The target is an acyltransferase from Alkalilimnicola ehrlichii.

Target sequence: MSDFDHLILGDSREVFDLGTSARVQAATEALAAQTEHEIAIVSRDLEASLYGSLPFIDAIRRMVAARRRNTRIRFLIHDPRPAILNRHRLVDLIRRLSSYLEVRVMGNEYREFNESFFVADRLAYLHRPTGDRFDGRVCFHDPLAARRLLGLFDEMWEYGTHDPNFRRLHL

Starting minibinder sequence: DDDDDDDAERLRARLLAAVRELRRRGLLPAFPGLDPAAVDRFSPAERASHFVYIRAFLRADRRRRRSRSSGRSRSR

Here is the predicted structure of the unmutated complex.
């Protein structure tokens, strides 16, 4: 039972400080479990402990199974190699569900950007200002802050590139 | 060696130019603690974050201006 299980995405305005991998993982899973339409994530290497966990993967499957036209799940990462080498659980999903899931590699224009964040439904966020640390904050309802992070995401996404290892093999 | 120094200087120069442009346009007050003298005190990661934030802001501002301009053109 985590500190986040009683929170409601789109309603709960309290900001929680994060400082450990366990709290970041719990917050990530709680946020994902309630996301209905959109996820935008910036991560160095798709961080398997966060985005490869079974609760997170189950949340992604639930979002896609709802078959909403606006469902869009986007990952912007710096380094795809760990996900490929270690058989990250999202790799096969991205390959099979390309109508809903897209990954891009951070373009050279923004390769020095070192923040990590997860924005849910344009309403909620989890933000780590230093991406290789677990210091951060989570809020289940702050549309203004979520929109600001999405602005950063969209600017960087514009310059993102595709990695063939995330494409379905047809050859 | 030389490529790393060139990349860092390129980011510094781009950020500095962006901050000066914000000041020229009267937009710098929207960015507390961000002025041309502060740029040299930031780490490379901090410079990158500020640069992305400025770029995202200007992208949104450009879209607002394009919307107004389109509407005026049609009224003729």
């Amino acid at each position: 039972m985590s500190d986040f299980d009683h929170l409601i995405l789109g309603d709960s305005r309290e900001v929680f400080d994060l400082g450990t991998s366990a709290r970041v993982q719990a917050a990530t899973e709680a946020l994902a479990a309630q996301t209905e339409h959109e996820i935008a994530i910036v991560s160095r290497d798709l961080e398997a402990s966060l985005y490869g966990s079974l609760p997170f993967i189950d949340a992604i499957r639930r979002m896609v199974a709802a078959r909403r036209r606006n469902t869009r799940i986007r990952f912007l990462i710096h380094d795809p190699r760990p996900a490929i080498l270690n058989r990250h659980r999202l790799v096969d999903l991205i390959r099979r569900l390309s109508s809903y899931l897209e990954v891009r590699v951070m373009g050279n224009e923004y390769r020095e950007f070192n923040e990590s964040f997860f924005v849910a439904d344009r309403l909620a966020y989890l933000h780590r200002p230093t991406g290789d640390r677990f210091d951060g904050r989570v809020c289940f309802h702050d549309p203004l802050a979520a929109r600001r992070l999405l602005g950063l995401f969209d600017e960087m996404w514009e310059y993102g590139t595709h990695d063939p290892n995330f494409r379905r093999l047809h050859l | 060696d030389d490529d790393d120094d060139d990349d860092a200087e390129r980011l510094r120069a781009r950020l500095l130019a962006a901050v000066r442009e914000l000041r020229r346009r009267g937009l710098l007050p929207a960015f507390p603690g961000l002025d041309p003298a502060a740029v040299d005190r930031f780490s490379p990661a901090e410079r990158a974050s500020h640069f992305v934030y400025i770029r995202a802001f200007l992208r949104a501002d450009r879209r607002r201006r394009r919307s107004r301009s389109s509407g005026r053109s049609r009224s003729r």

All structures and binding effects described here are predicted by computation, and none has been measured.

## Variant 1: tryptophan at 51

The binder receives tryptophan in place of Phe51, a residue of its third helix that rests against the target's Tyr110. This variant ranks lower than the starting design, which remains the running best. The calculation cannot place it reliably on the target, so the tryptophan's contacts are unknown. Its double ring may be too bulky for the space beside Tyr110.

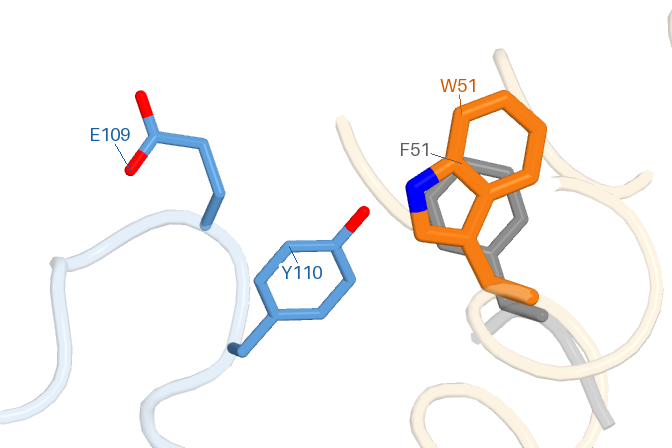
Tryptophan (orange) in place of the binder's Phe51 (gray), with the target's Glu109 and Tyr110 in blue. Dashes in these pictures mark polar contacts in a single prediction; the discussion ignores those that don't recur across predictions.

## Variant 2: glycine at 56

Glycine goes in place of Ala56, whose methyl group on helix 3 meets the target's Gly151 and Leu152. Predicted affinity falls sharply, and the alanine stays. No dependable bound structure emerges. Glycine removes the methyl group and makes a helix more flexible, and either effect could account for the loss.

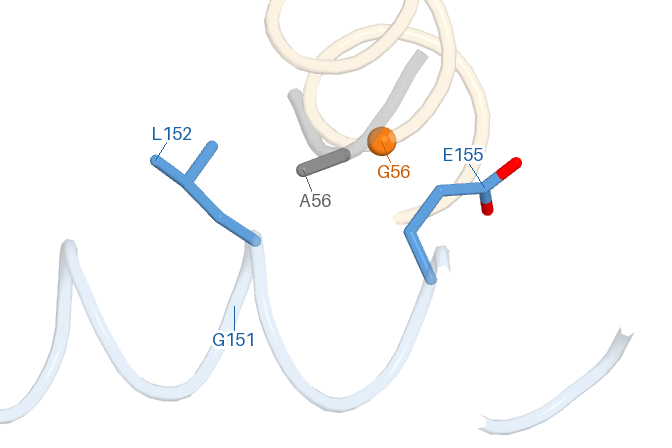
Glycine in place of Ala56, overlaid on the earlier design's pose, near the target's Gly151, Leu152 and Glu155.

## Variant 3: phenylalanine at 14, methionine at 45

Two substitutions come together: phenylalanine in place of Arg14 on helix 1, and methionine in place of Ala45 on helix 3. Arg14 only grazes the target's Glu109, and Ala45 has similarly faint contact with its Glu112 and Asn114. The pair is strongly disfavored by the calculation and is dropped. With the binding mode unresolved, neither substitution can be singled out. Losing a positive charge near an acidic loop and crowding that loop with methionine are both possible causes.

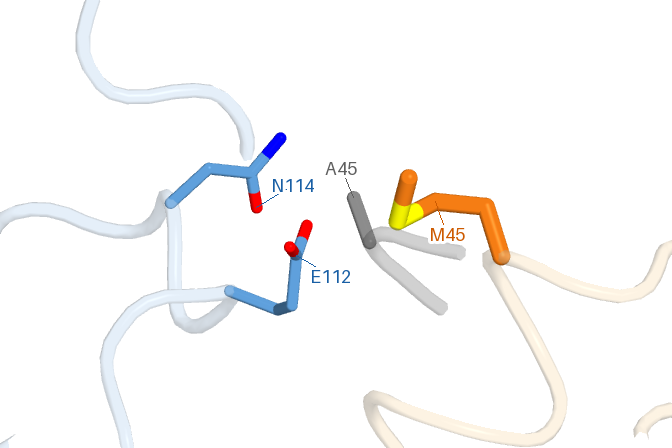
Methionine in place of Ala45, beside the target's Glu112 and Asn114.

## Variant 4: isoleucine at 56

Isoleucine in place of Ala56 enlarges the side chain facing the target's Gly151 and Leu152. The variant is predicted to bind worse and is set aside, although it loses less than the glycine variant. Its position on the target is uncertain. Together, the two results suggest a close approach between helices, where a methyl group fits better than either a branched side chain or none.

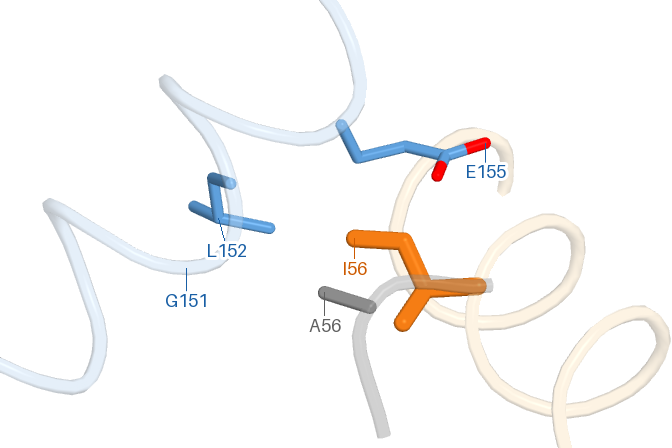
Isoleucine in place of Ala56, with the target's Gly151, Leu152 and Glu155.

## Variant 5: valine at 51, glutamate at 59

Helix 3 takes valine in place of Phe51 and glutamate in place of Arg59. The phenylalanine touches the target's Tyr110, while the arginine forms salt bridges with its Glu155 and Glu158. This combination ranks far worse, leaving the running best unchanged. There is no trustworthy model of its contacts. Repulsion between the new glutamate and the two target acids is a likely cause, but valine may also be too short to cover Tyr110, and the effects cannot be separated.

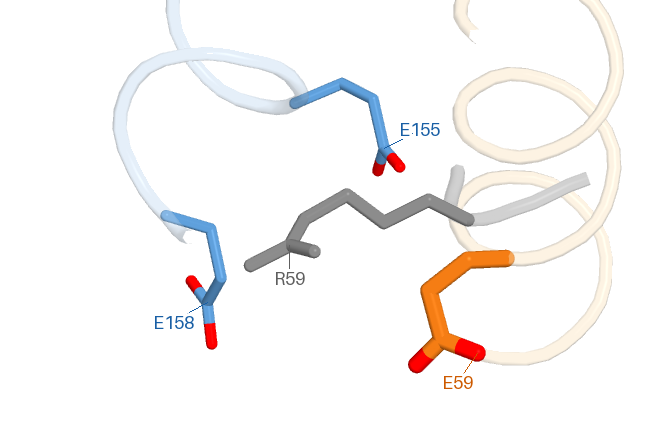
Glutamate in place of Arg59, superimposed on the earlier design's pose, with the target's Glu155 and Glu158.

## Variant 6: glutamate at 56

Glutamate in place of Ala56 brings a charge to the contact with the target's Gly151 and Leu152. Predicted affinity falls steeply, and the substitution is discarded. The complex is poorly defined, but glutamate would plausibly crowd the site while putting a negative charge near the target's Glu155. Alanine outranks all three replacements, consistent with a need for something small that supports a helix.

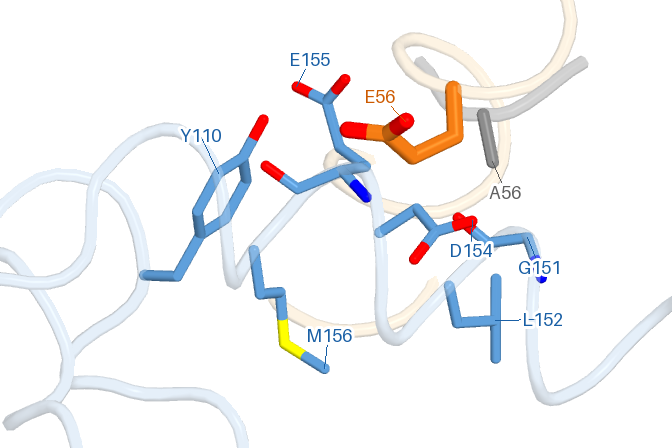
Glutamate in place of Ala56, overlaid on the earlier design's pose, among the target's Tyr110, Gly151, Leu152, Asp154, Glu155 and Met156.

## Variant 7: glutamate at 48

This variant has glutamate in place of Ala48, a helix 3 residue tucked against the target's Glu112 and Phe113. It ranks much lower, so the starting design is still the running best. The calculation settles on no clear binding mode. A longer side chain probably fits poorly against this loop, and its charge may be repelled by Glu112.

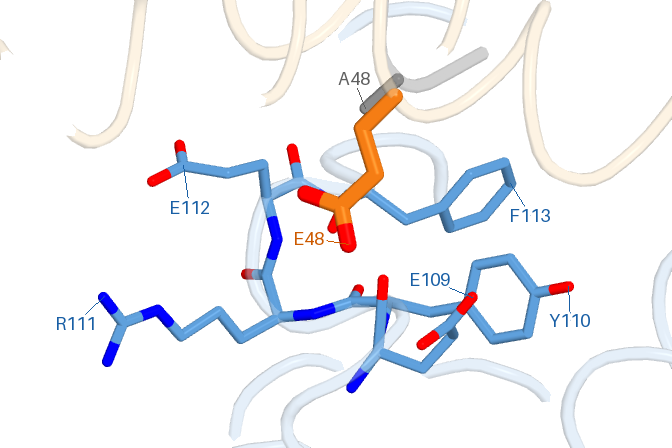
Glutamate in place of Ala48, set on the earlier design's pose, beside target residues Glu109 through Phe113.

## Variant 8: proline at 45

Proline goes in place of Ala45, which lies early in helix 3 and just brushes the target's Glu112 and Asn114. The variant ranks higher and becomes the running best, carrying Pro45 forward. The proline ring sits against Asn114, making a fuller contact than alanine does. Proline is often tolerated in the first turn of a helix, so the gain may reflect both this contact and a stiffer local backbone.

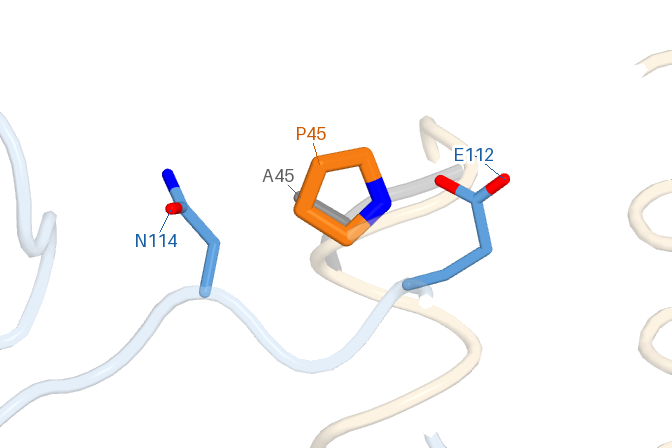
Proline in place of Ala45, with the target's Glu112 and Asn114.

## Variant 9: leucine at 48

Leucine in place of Ala48 presents a larger, uncharged side chain to the target's Glu112 and Phe113. The design is predicted to bind far worse than the running best, and alanine is retained. No reliable contacts can be assigned. Since leucine and glutamate both fare badly here, limited room is a better explanation than charge alone.

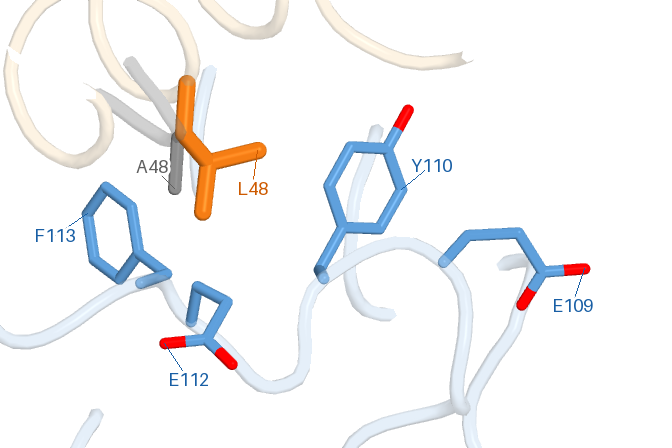
Leucine in place of Ala48, near the target's Glu109, Tyr110, Glu112 and Phe113.

## Variant 10: histidine at 7, leucine at 51

The binder takes histidine in place of Asp7 on helix 1 and leucine in place of Phe51 on helix 3. Asp7 lies against the target's Arg111 and forms a salt bridge with it, while Phe51 meets the target's Tyr110. The pair is favored by the calculation, and both substitutions join Pro45 in the running best.

His7 gives up the salt bridge but touches the target's Arg111 and Glu112 and hydrogen bonds to the backbone of its Asn108. Leu51 keeps the Tyr110 contact. The binder's Arg55 also shifts, gaining a hydrogen bond to Tyr110 while losing a salt bridge to the target's Glu155 and a hydrogen bond to its Tyr159. A closer fit along the target loop may explain the gain, though neither substitution can be credited alone.

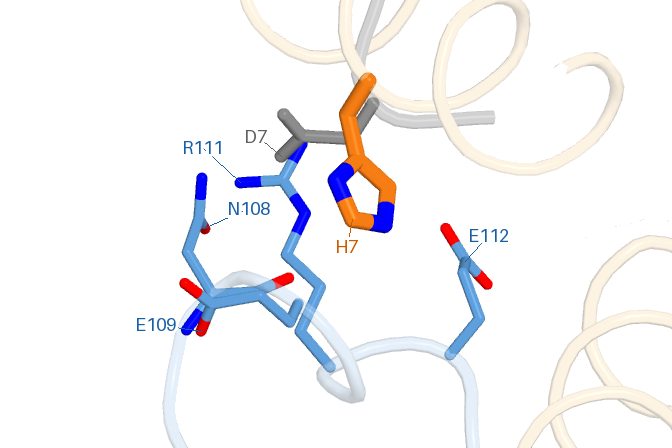
Histidine in place of Asp7, with the target's Asn108, Glu109, Arg111 and Glu112.

## Variant 11: lysine at 44

Lysine goes in place of Pro44, which contacts the target's Glu112 from the beginning of helix 3. The ranking is essentially unchanged, and the running best keeps its proline. Lysine also touches Glu112 but forms no salt bridge in the model, which may be why the added charge brings no clear benefit.

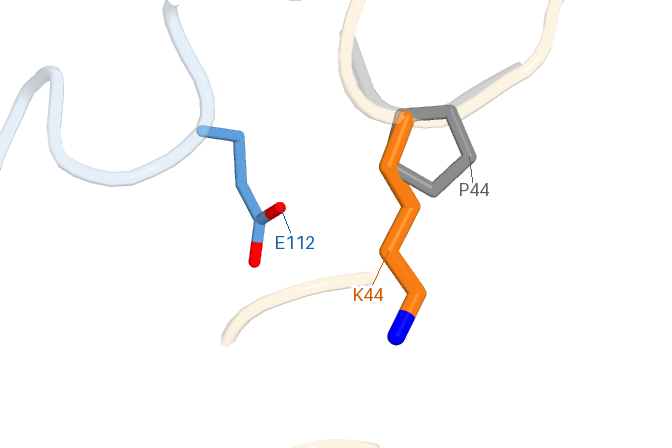
Lysine in place of Pro44, next to the target's Glu112.

## Variant 12: glutamate at 48 in a new background

Glutamate in place of Ala48 returns, now alongside His7, Pro45 and Leu51. The alanine it replaces still rests on the target's Glu112 and Phe113. Again predicted affinity falls a long way, and the substitution is not kept. The bound arrangement is uncertain, but the intervening changes appear to have made this position no more accommodating.

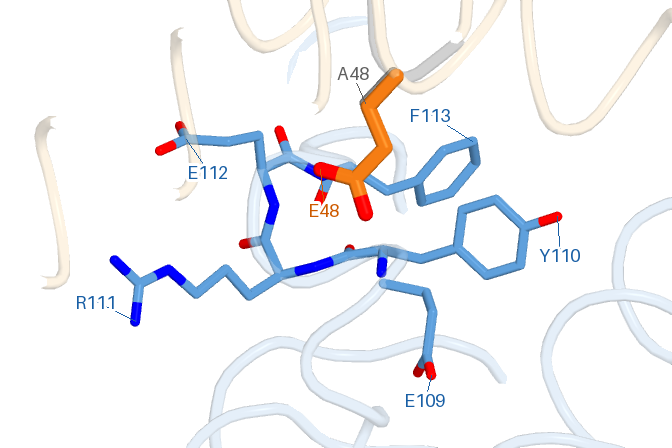
Glutamate in place of Ala48, superimposed on the earlier design's pose, with target residues Glu109 through Phe113.

## Variant 13: phenylalanine at 53

Phenylalanine in place of Tyr53 removes the hydroxyl from a helix 3 ring that leans on the target's Leu152. The variant ranks far lower and is dropped. It yields no convincing complex, and the Leu152 contact does not explain so large a loss. One possibility is that the surroundings favor a side chain with a polar tip.

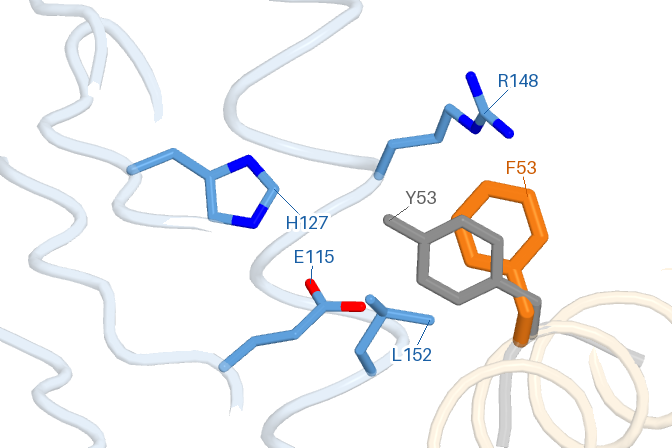
Phenylalanine in place of Tyr53, overlaid on the earlier design's pose, with the target's Glu115, His127, Arg148 and Leu152.

## Variant 14: arginine at 53

Arginine in place of Tyr53 exchanges the ring at the target's Leu152 for a long, positively charged side chain. Predicted affinity rises, and Arg53 enters the running best. It preserves the Leu152 contact and adds a salt bridge to the target's Glu115, while the binder's Ala56 loses touch with Leu152. A nonpolar stem with a polar end would explain all three residues seen here: tyrosine has both, phenylalanine lacks the polar end, and arginine adds a complementary charge.

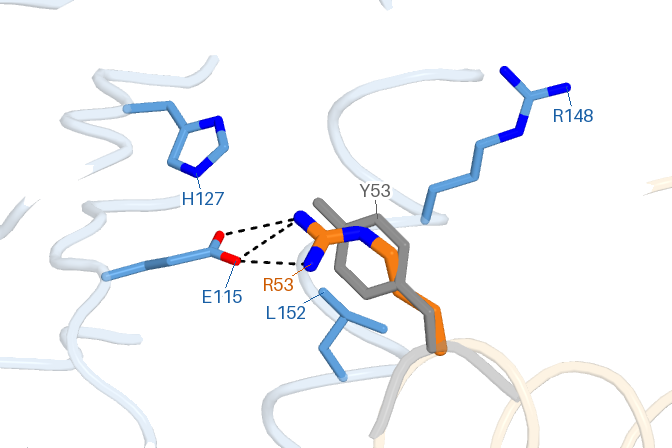
Arginine in place of Tyr53, among the target's Glu115, His127, Arg148 and Leu152.

## Variant 15: glutamine at 45

Glutamine goes in place of Pro45, the binder residue resting against the target's Asn114. The variant ranks about level with the running best, so proline stays. Glutamine maintains that contact and adds a hydrogen bond to the target's Glu112. The new bond may merely offset the loss of proline's rigidity.

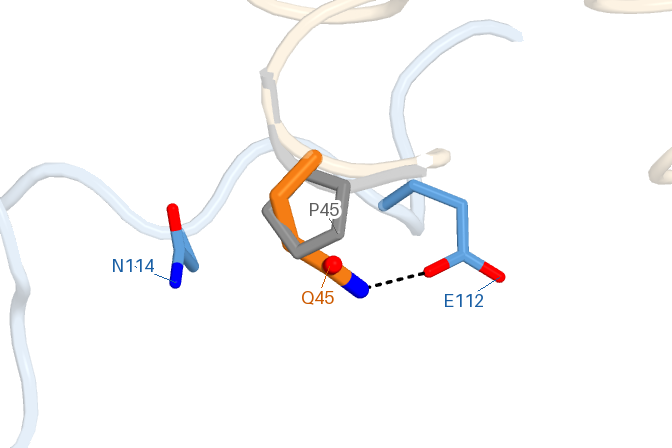
Glutamine in place of Pro45, beside the target's Glu112 and Asn114.

## The resulting design

The best design overall is variant 14: DDDDDDHAERLRARLLAAVRELRRRGLLPAFPGLDPAAVDRFSPPERASHLVRIRAFLRADRRRRRSRSSGRSRSR

It carries His7, Pro45, Leu51 and Arg53, ranks far higher than the starting design, and has a confidently predicted interface.

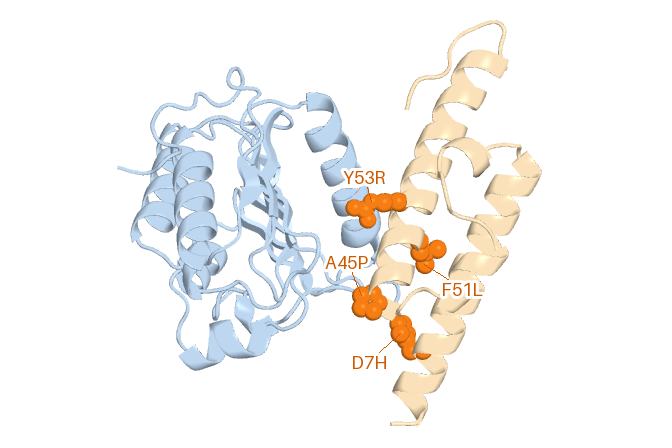
The final complex, with the target in pale blue, the binder in pale orange and the side chains that differ from the start as orange spheres.

## What the target wants

The predictions favor a binder helix with a compact nonpolar center and positive charges around it. In the final model, the binder's Val52 supplies that center, touching the target's Tyr110, Phe113, Leu152, Glu155 and Met156, with Leu51 beside it on Tyr110. Binder arginines pair with the target's acids: Arg14 and Arg55 with Glu109, Arg53 with Glu115, and Arg59 with Glu155. The binder's Ser49 also hydrogen bonds to Glu115. From helix 1, Asp4 and His7 engage the target's Arg111 and Leu11 meets its Glu112, though the His7 bond to Asn108 is absent from this model. Asp4, Leu11, Ser49, Val52 and Arg55 are never varied, so their roles rest on modelled contacts alone.

Among the varied binder positions, the calculation prefers alanine at 48 and 56, although the comparisons at 56 predate Arg53. At 53 it favors a long side chain with a polar, preferably positive, end. Proline or glutamine suits 45, and proline or lysine suits 44. Histidine at 7 and leucine at 51 are supported as a pair.

The predictions argue against larger side chains at 48 or 56, glycine at 56, tryptophan at 51 and phenylalanine at 53. Replacing Arg14 or making position 59 acidic also looks risky, but that evidence comes only from paired substitutions.